Mutations in a nanobody directed at a bacterial ABM domain-containing protein

The surface that this nanobody (VHH) covers on its target, a bacterial ABM domain-containing protein, is formed by two helical stretches and an adjoining strand. It offers nonpolar side chains, a neighboring pair of opposite charges and backbone groups able to form hydrogen bonds.

Target sequence: MSAPARPIVVVARWSVPASARAIVLALLPELQRQSLQEPGCLGYEVLHAPQALECIVLIERYRDSAAIEAHRSSTHYSSLVVERIVPLLSSRQVDLLETLD

Starting nanobody sequence: EVQLLESGGGEVQPGGSLRLSCAASGFTFSSWPMHWYRQAPGKQREWVSTIFRDGGTYYAESVKGRFTISRDNAKNTLYLQMSSLRAEDTAVYYCARNQGLGDVTKVWGQGTLVTVKP

Here is the predicted structure of the unmutated complex.
């Protein structure tokens, strides 16, 4: 018997040069839309910090680690994140978190 | 080993033109997005332009309409055609590739100096 699945929260912090910001922002609606269509994606929020406009924060919620693997293997992750967004970022930090209980 | 060798820098009058080249080796050039960055004296290195493997191009707002990035995959060479040059374009220009797909860190060339005389 497997242990009960525990939802995983991903907090991704992207720093983007001011000159590339509009390009990255234009890609986010489609990335969010397709990510939310994944069976294991429970939430996908795109945030910015009003005091630090170079910063884009993603708060993502997944059913389990297999759902994260499915997200990272998806066509939309490869085509939007790996091939378009990441080349334009100056830095990227990703934290995987679990709820306390 | 990834190597990137820039050339074509020099002194130019305002309004002039230069073409920078970056000879790439040690990797499958056609499979990678390629970048130009620049660093003015006393400033941080800043992004100038990117060309993706499908030929899509993007430019920093400060150079849009004046600079053109291009690539010749047969010659493993990246280009930056610069026109209508201004004093604020004076910088060391760097060719760059990402260290890995999905990696924000860059592999840099040695740089080539462009000086726009006042």
């Amino acid at each position: 018997m497997s242990a009960p699945a525990r939802p995983i929260v991903v907090v991704a912090r992207w720093s983007v040069p001011a000159s590339a910001r509009a390009i990255v922002l234009a890609l986010l609606p489609e990335l969010q839309r397709q990510s939310l269509q994944e069976p294991g994606c429970l939430g996908y929020e795109v945030l910015h910090a009003p005091q630090a406009l170079e910063c884009i924060v993603l708060i993502e919620r997944y059913r389990d680690s297999a759902a994260i693997e499915a997200h990272r293997s998806s066509t939309h992750y490869s085509s939007l994140v790996v091939e378009r967004i990441v080349p334009l970022l100056s830095s990227r930090q990703v934290d995987l978190l679990e709820t306390l209980d | 080993e990834v190597q990137l060798l820039e050339s074509g820098g020099g002194e130019v009058q305002p309004g002039g033109s230069l073409r920078l080249s970056c000879a790439a080796s040690g990797f499958t050039f056609s499979s990678w997005p390629m970048h130009w960055y620049r660093q003015a004296p006393g400033k941080q290195r800043e992004w100038v332009s990117t060309i993706f493997r499908d030929g899509g191009t993007y430019y920093a707002e400060s150079v849009k309409g004046r600079f053109t990035i291009s690539r010749d995959n047969a010659k493993n060479t990246l280009y930056l055609q610069m026109s209508s040059l201004r004093a604020e374009d004076t910088a060391v220009y760097y060719c760059a590739r990402n260290q890995g797909l999905g990696d924000v860190t860059k592999v840099w060339g040695q740089g080539t100096l462009v000086t726009v005389k006042p």

All structures and outcomes described here are computed predictions that have not been checked by experiment. Residues are numbered sequentially along each chain, not by an antibody scheme.

In the starting complex, binder Pro33 and His35 of CDR1 rest against target Pro87, while framework Trp47 and CDR2 cover more of the helices and CDR3 reaches the strand. This nanobody is the first working design. Each new design is made from the working design and compared with it, and mutations are carried forward only when they improve on it.

The first design, F52E, is predicted to bind more weakly. In CDR2, Phe52 lies against target Arg84, Pro87 and Leu88, whereas the glutamate variant cannot be placed with confidence. A carboxylate is probably a poor substitute for an aromatic ring over proline and leucine, even with an arginine nearby.

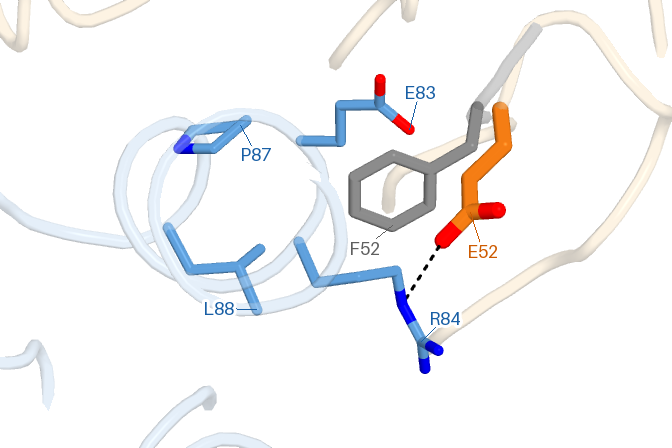
F52E beside target Glu83, Arg84, Pro87 and Leu88, with the old side chain gray, the new one orange and target residues blue. Only one of the repeated predictions is pictured each time, with dashes for its possible hydrogen bonds; a bond that most other predictions lack is treated as absent in the text.

N98G, in CDR3, is computed to be unfavorable. Binder Asn98 only grazes target Val86 and Pro87; glycine keeps no consistent contact, and the nanobody sits differently on the target. So light a contact hardly explains the loss, although glycine may loosen the loop.

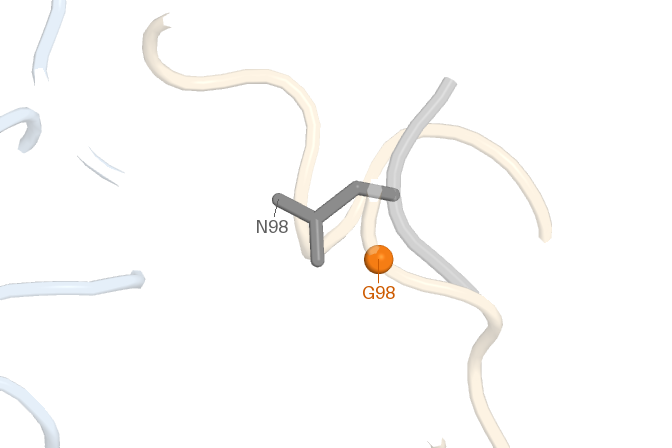
N98G, with the old binder laid onto the new pose and no target residue close enough to be drawn.

With V104L, also in CDR3, predicted binding is greatly reduced. Binder Val104 sits against target Leu89, Ser91 and Arg92, and leucine leaves the complex without a reliable arrangement. Both side chains are nonpolar, which suggests that the site has little room for the extra carbon.

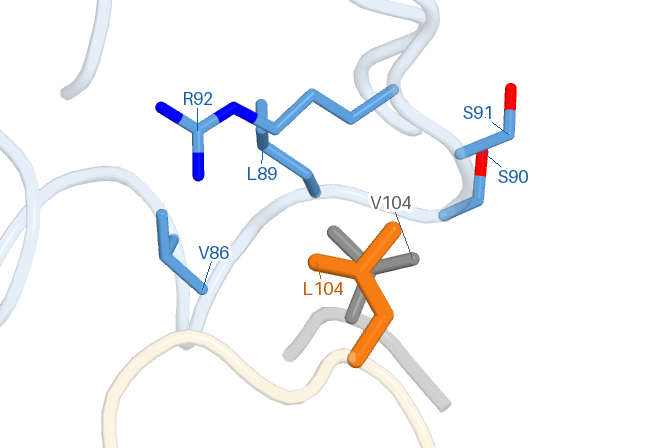
V104L with target Val86 and Leu89 through Arg92.

The N98S design is predicted to bind much more weakly. In place of the glancing contact of asparagine with target Val86 and Pro87, there is no well-defined binding mode. Serine is also polar but shorter, so polarity alone seems insufficient here.

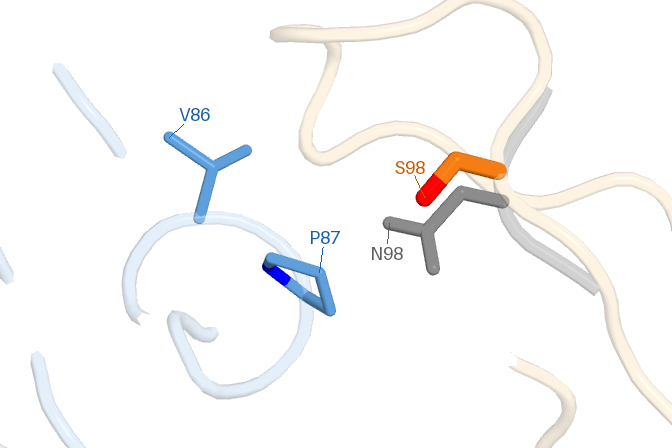
N98S with target Val86 and Pro87.

In CDR2, D54Y reduces predicted binding. Binder Asp54 forms a salt bridge with target Arg84, and the placement of the tyrosine variant is uncertain. An aromatic ring can stack on arginine, but here it apparently does not make up for the missing negative charge.

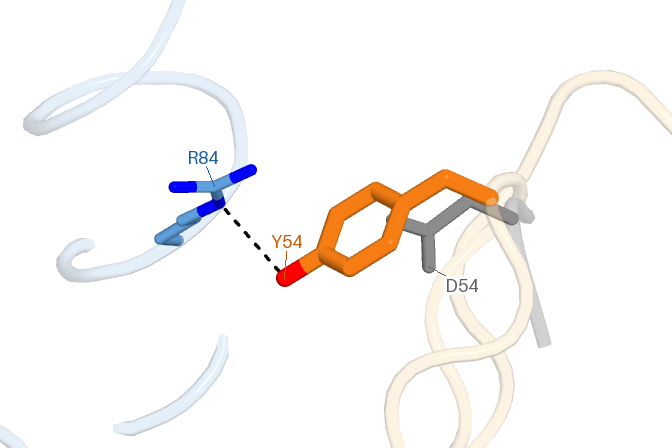
D54Y with target Arg84.

Together, W47F and V104Y are computed to be strongly unfavorable. Binder Trp47 covers target Ser19, Ala20 and Leu88, and binder Val104 meets the strand; with the first made smaller and the second larger, no dependable complex emerges. Either mutation, or both, could be responsible.

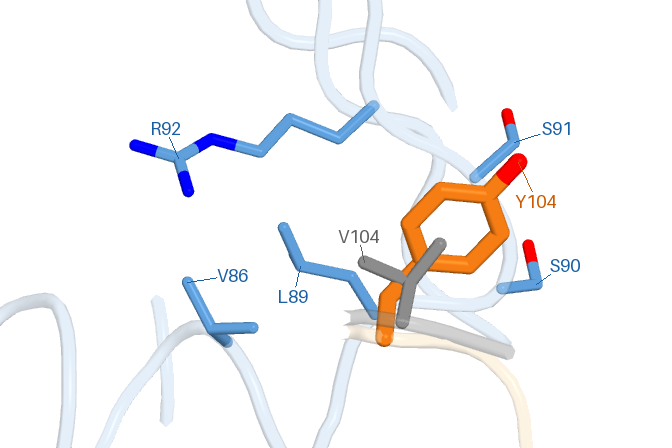
V104Y with target Val86 and Leu89 through Arg92.

Combining L101Y and G102L in CDR3 greatly improves predicted binding. Binder residue 101 stays peripheral, brushing target Val82 as leucine and both Val82 and Val86 as tyrosine. Binder Leu102 rests on target Val82, while the hydrogen bond from the glycine backbone to target Arg92 is lost. Elsewhere, binder Trp47 gains a backbone hydrogen bond to target Ser19 and contact with Ile23, and binder Tyr58 reaches target Arg84. Added nonpolar contact and closer seating may explain the gain, but neither mutation can be credited alone. This becomes the working design.

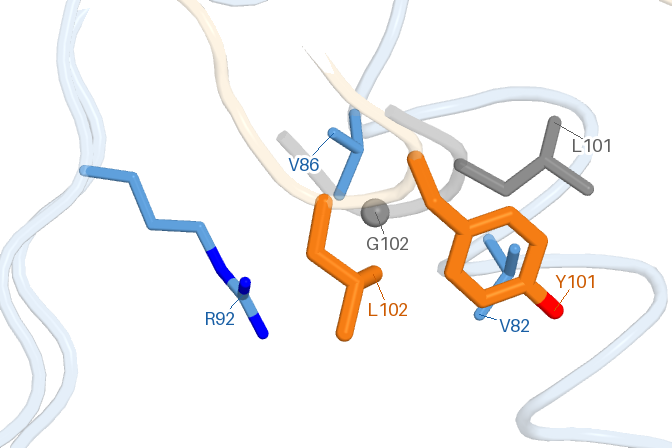
L101Y and G102L with target Val82, Val86 and Arg92.

A design adding N98L and V104L is predicted to bind far more weakly. Beforehand, binder Asn98 skims target Val86 and Pro87, and binder Val104 lies along target Leu89 through Arg92; afterward, neither position can be located reliably. V104L was already damaging alone, so the part played by N98L is unclear.

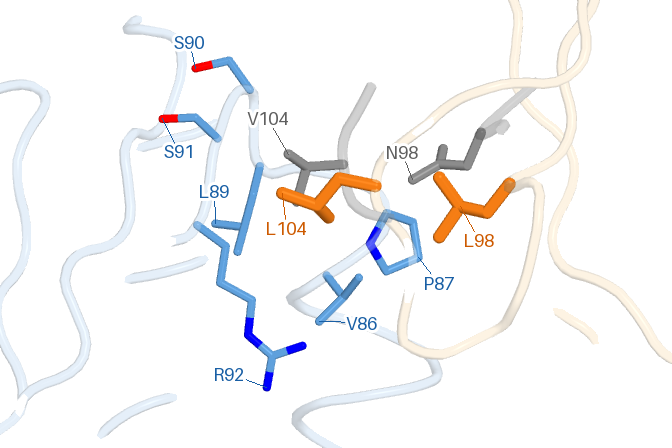
N98L and V104L with target Val86, Pro87 and Leu89 through Arg92.

The framework mutation W47T is computed to be unfavorable. Tryptophan spans target Pro17, Ser19, Ala20, Ile23 and Leu88, whereas threonine holds no stable contact. Binder Tyr58 takes up target Ser19 and Ala20 but leaves Arg84. Binder Phe52 and Val104 also lose contact with target Glu83 and Arg92, respectively. A small side chain apparently cannot replace the broad indole over this mostly nonpolar patch.

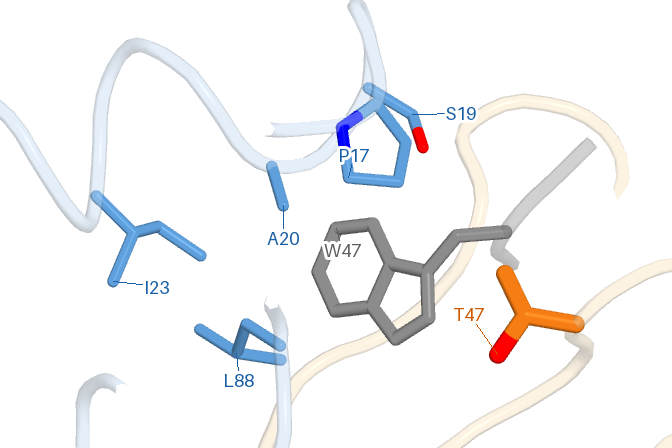
W47T with target Pro17, Ser19, Ala20, Ile23 and Leu88.

For V104H, predicted binding is sharply reduced. Histidine keeps the contacts of valine with target Leu89 through Arg92 and adds hydrogen bonds to the backbone of Ser90 and Arg92. The backbone of binder Leu102 also bonds to target Arg92. These gains do not explain the outcome; crowding, or the cost of burying a polar ring, may outweigh them.

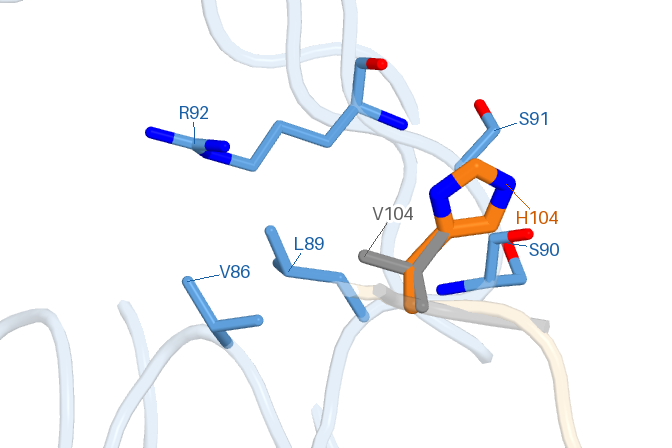
V104H with target Val86 and Leu89 through Arg92.

R53K, in CDR2, is computed to be highly unfavorable. Binder Arg53 forms a salt bridge with target Glu83, and the lysine variant finds no convincing position. Since the charge is preserved, the reach and hydrogen-bonding geometry of the guanidinium group probably matter.

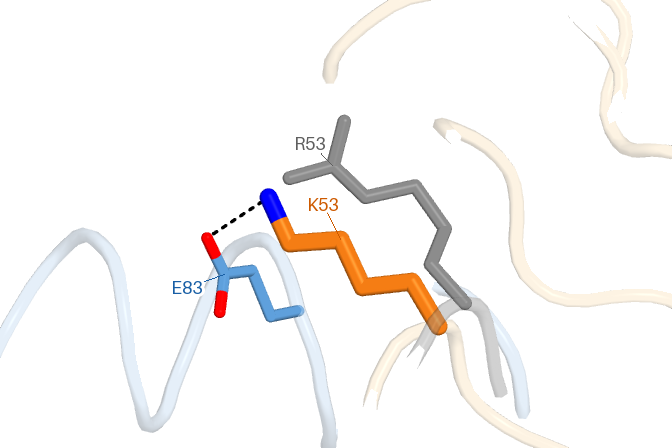
R53K with target Glu83.

With N98Y and L102F, the nanobody is predicted to bind much more weakly. Binder Asn98 lies at the edge of target Val86 and Pro87, and binder Leu102 against target Val82. The contacts of the two new rings are uncertain, and their effects cannot be separated.

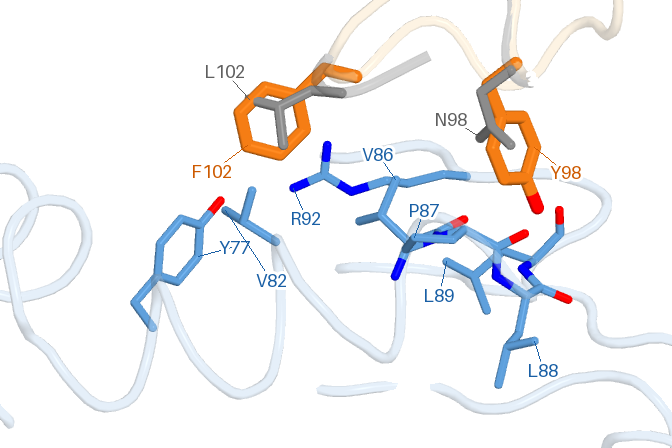
N98Y and L102F laid onto the earlier design's pose, with target residues including Tyr77, Val82, Val86 and Pro87.

L102Y leaves predicted binding essentially unchanged. Tyrosine lies against target Val82 just as leucine does, so this position seems to accept an aromatic ring without benefiting from it. The working design keeps Leu102.

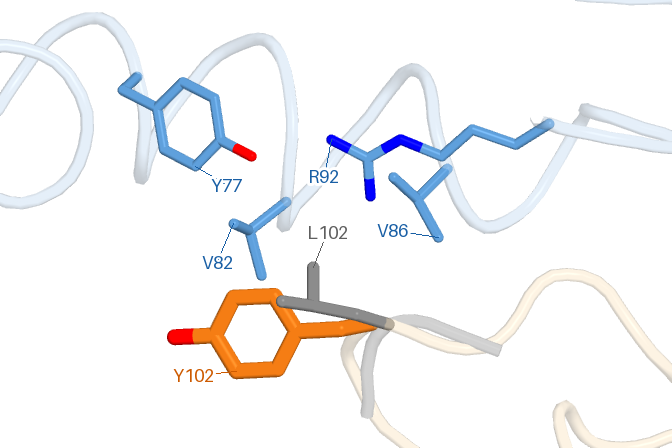
L102Y with target Tyr77, Val82, Val86 and Arg92.

The pair D54K and V104L is computed to be very unfavorable. Lysine puts a positive charge where aspartate paired with target Arg84, and leucine again enlarges the side chain facing the target strand. No trustworthy arrangement results, and the cost of the charge reversal is not isolated.

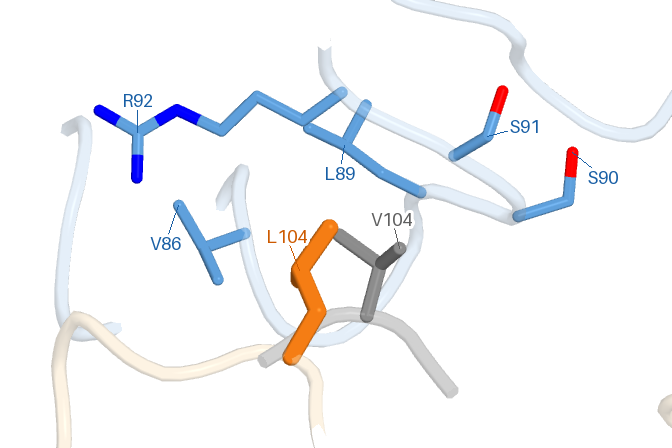
V104L with target Val86 and Leu89 through Arg92.

The V104A design is predicted to bind much more tightly. Alanine touches only target Leu89 and Ser91, giving up the contacts of valine with Ser90 and Arg92, but hydrogen bonds appear elsewhere. Binder His35 and Asn98 bond to the target backbone at Pro87 and Val86, respectively. Binder Leu102 leaves target Val82 and bonds through its own backbone to target Arg92. The smaller side chain plausibly lets the nanobody settle closer, consistent with the losses seen for leucine and histidine. V104A joins the working design.

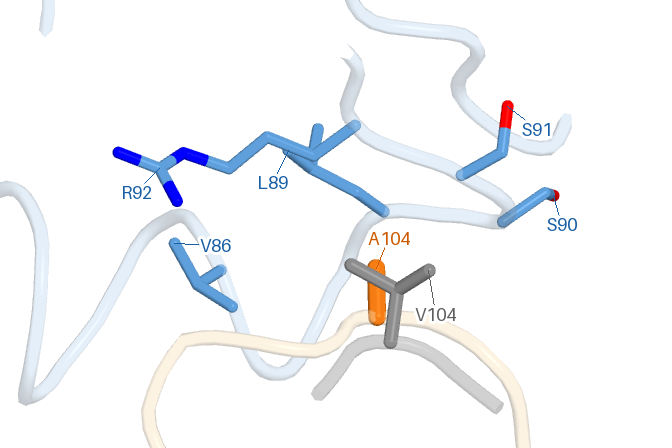
V104A with target Val86 and Leu89 through Arg92.

When F52K and K106I are introduced together, predicted binding is greatly reduced. Binder Phe52 covers target Glu83, Arg84, Pro87 and Leu88, and Lys106 of CDR3 hydrogen-bonds to the target backbone at Pro87 and Leu89. The variant has no clear binding mode, which may reflect loss of the ring, of the Lys106 amine, or of both.

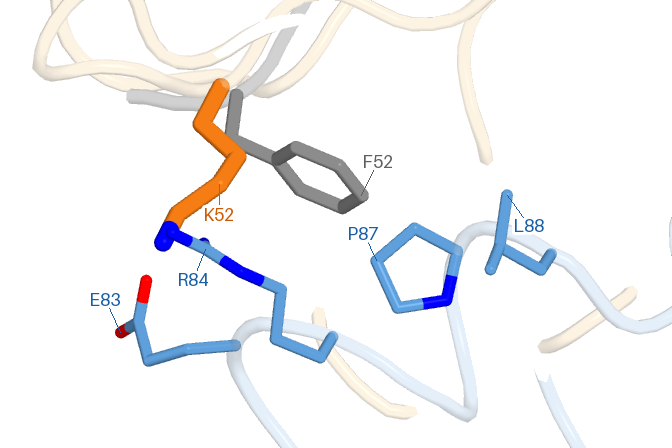
F52K laid onto the earlier design's pose, with target Glu83, Arg84, Pro87 and Leu88.

On its own, N98L is computed to be strongly unfavorable. Leucine cannot make the hydrogen bond of the asparagine side chain to the backbone of target Val86, and the nanobody shifts, leaving it in faint contact with target Ser19, Ala20, Ile23 and Leu88. Binder Pro33 and His35 lose their hold on target Pro87. New packing of binder Arg53 on target Glu83 and binder Tyr58 on target Leu27 evidently does not compensate.

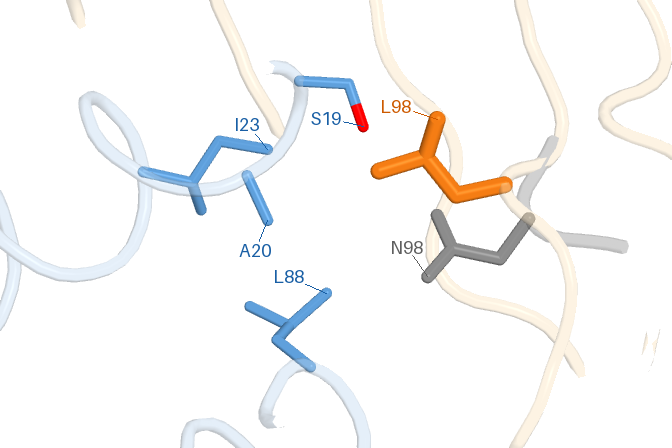
N98L, with the old binder laid onto the new pose, beside target Ser19, Ala20, Ile23 and Leu88.

The best design overall carries L101Y, G102L and V104A. Its interface is modelled with confidence, and it is predicted to bind far more tightly than the starting nanobody.

Final nanobody sequence: EVQLLESGGGEVQPGGSLRLSCAASGFTFSSWPMHWYRQAPGKQREWVSTIFRDGGTYYAESVKGRFTISRDNAKNTLYLQMSSLRAEDTAVYYCARNQGYLDATKVWGQGTLVTVKP

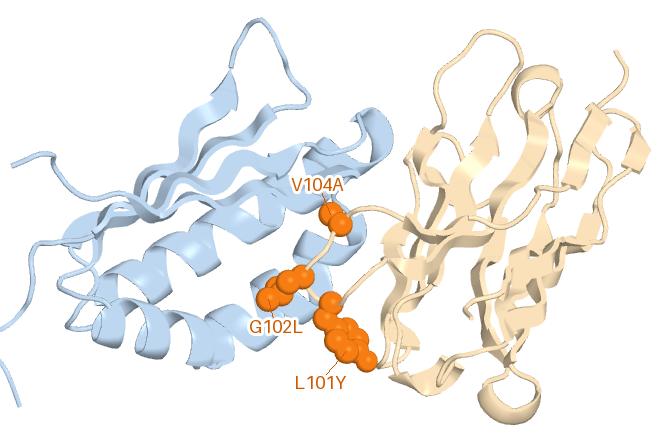
The whole final complex, with the target pale blue, the binder pale orange and side chains that differ from the start as orange spheres.

Against this target, the predictions favor a binder that covers the helices with broad aromatic side chains: Trp47 over the target patch around Ala20, Ile23 and Leu88, and Phe52 over target Pro87 and Leu88. Beside these, they favor binder Arg53 and Asp54 paired with target Glu83 and Arg84, and the hydrogen-bond donors His35, Asn98 and Lys106 of the binder facing the target backbone at Val86, Pro87 and Leu89. In CDR3, they favor a small alanine at position 104 and the combination of Tyr101 with Leu102, where tyrosine at 102 does about as well. They disfavor a side chain larger than valine at binder position 104, even one that adds hydrogen bonds, as well as glycine, serine or leucine at 98, a small threonine at 47, an acid at 52, lysine at 53 and loss of the acid at 54.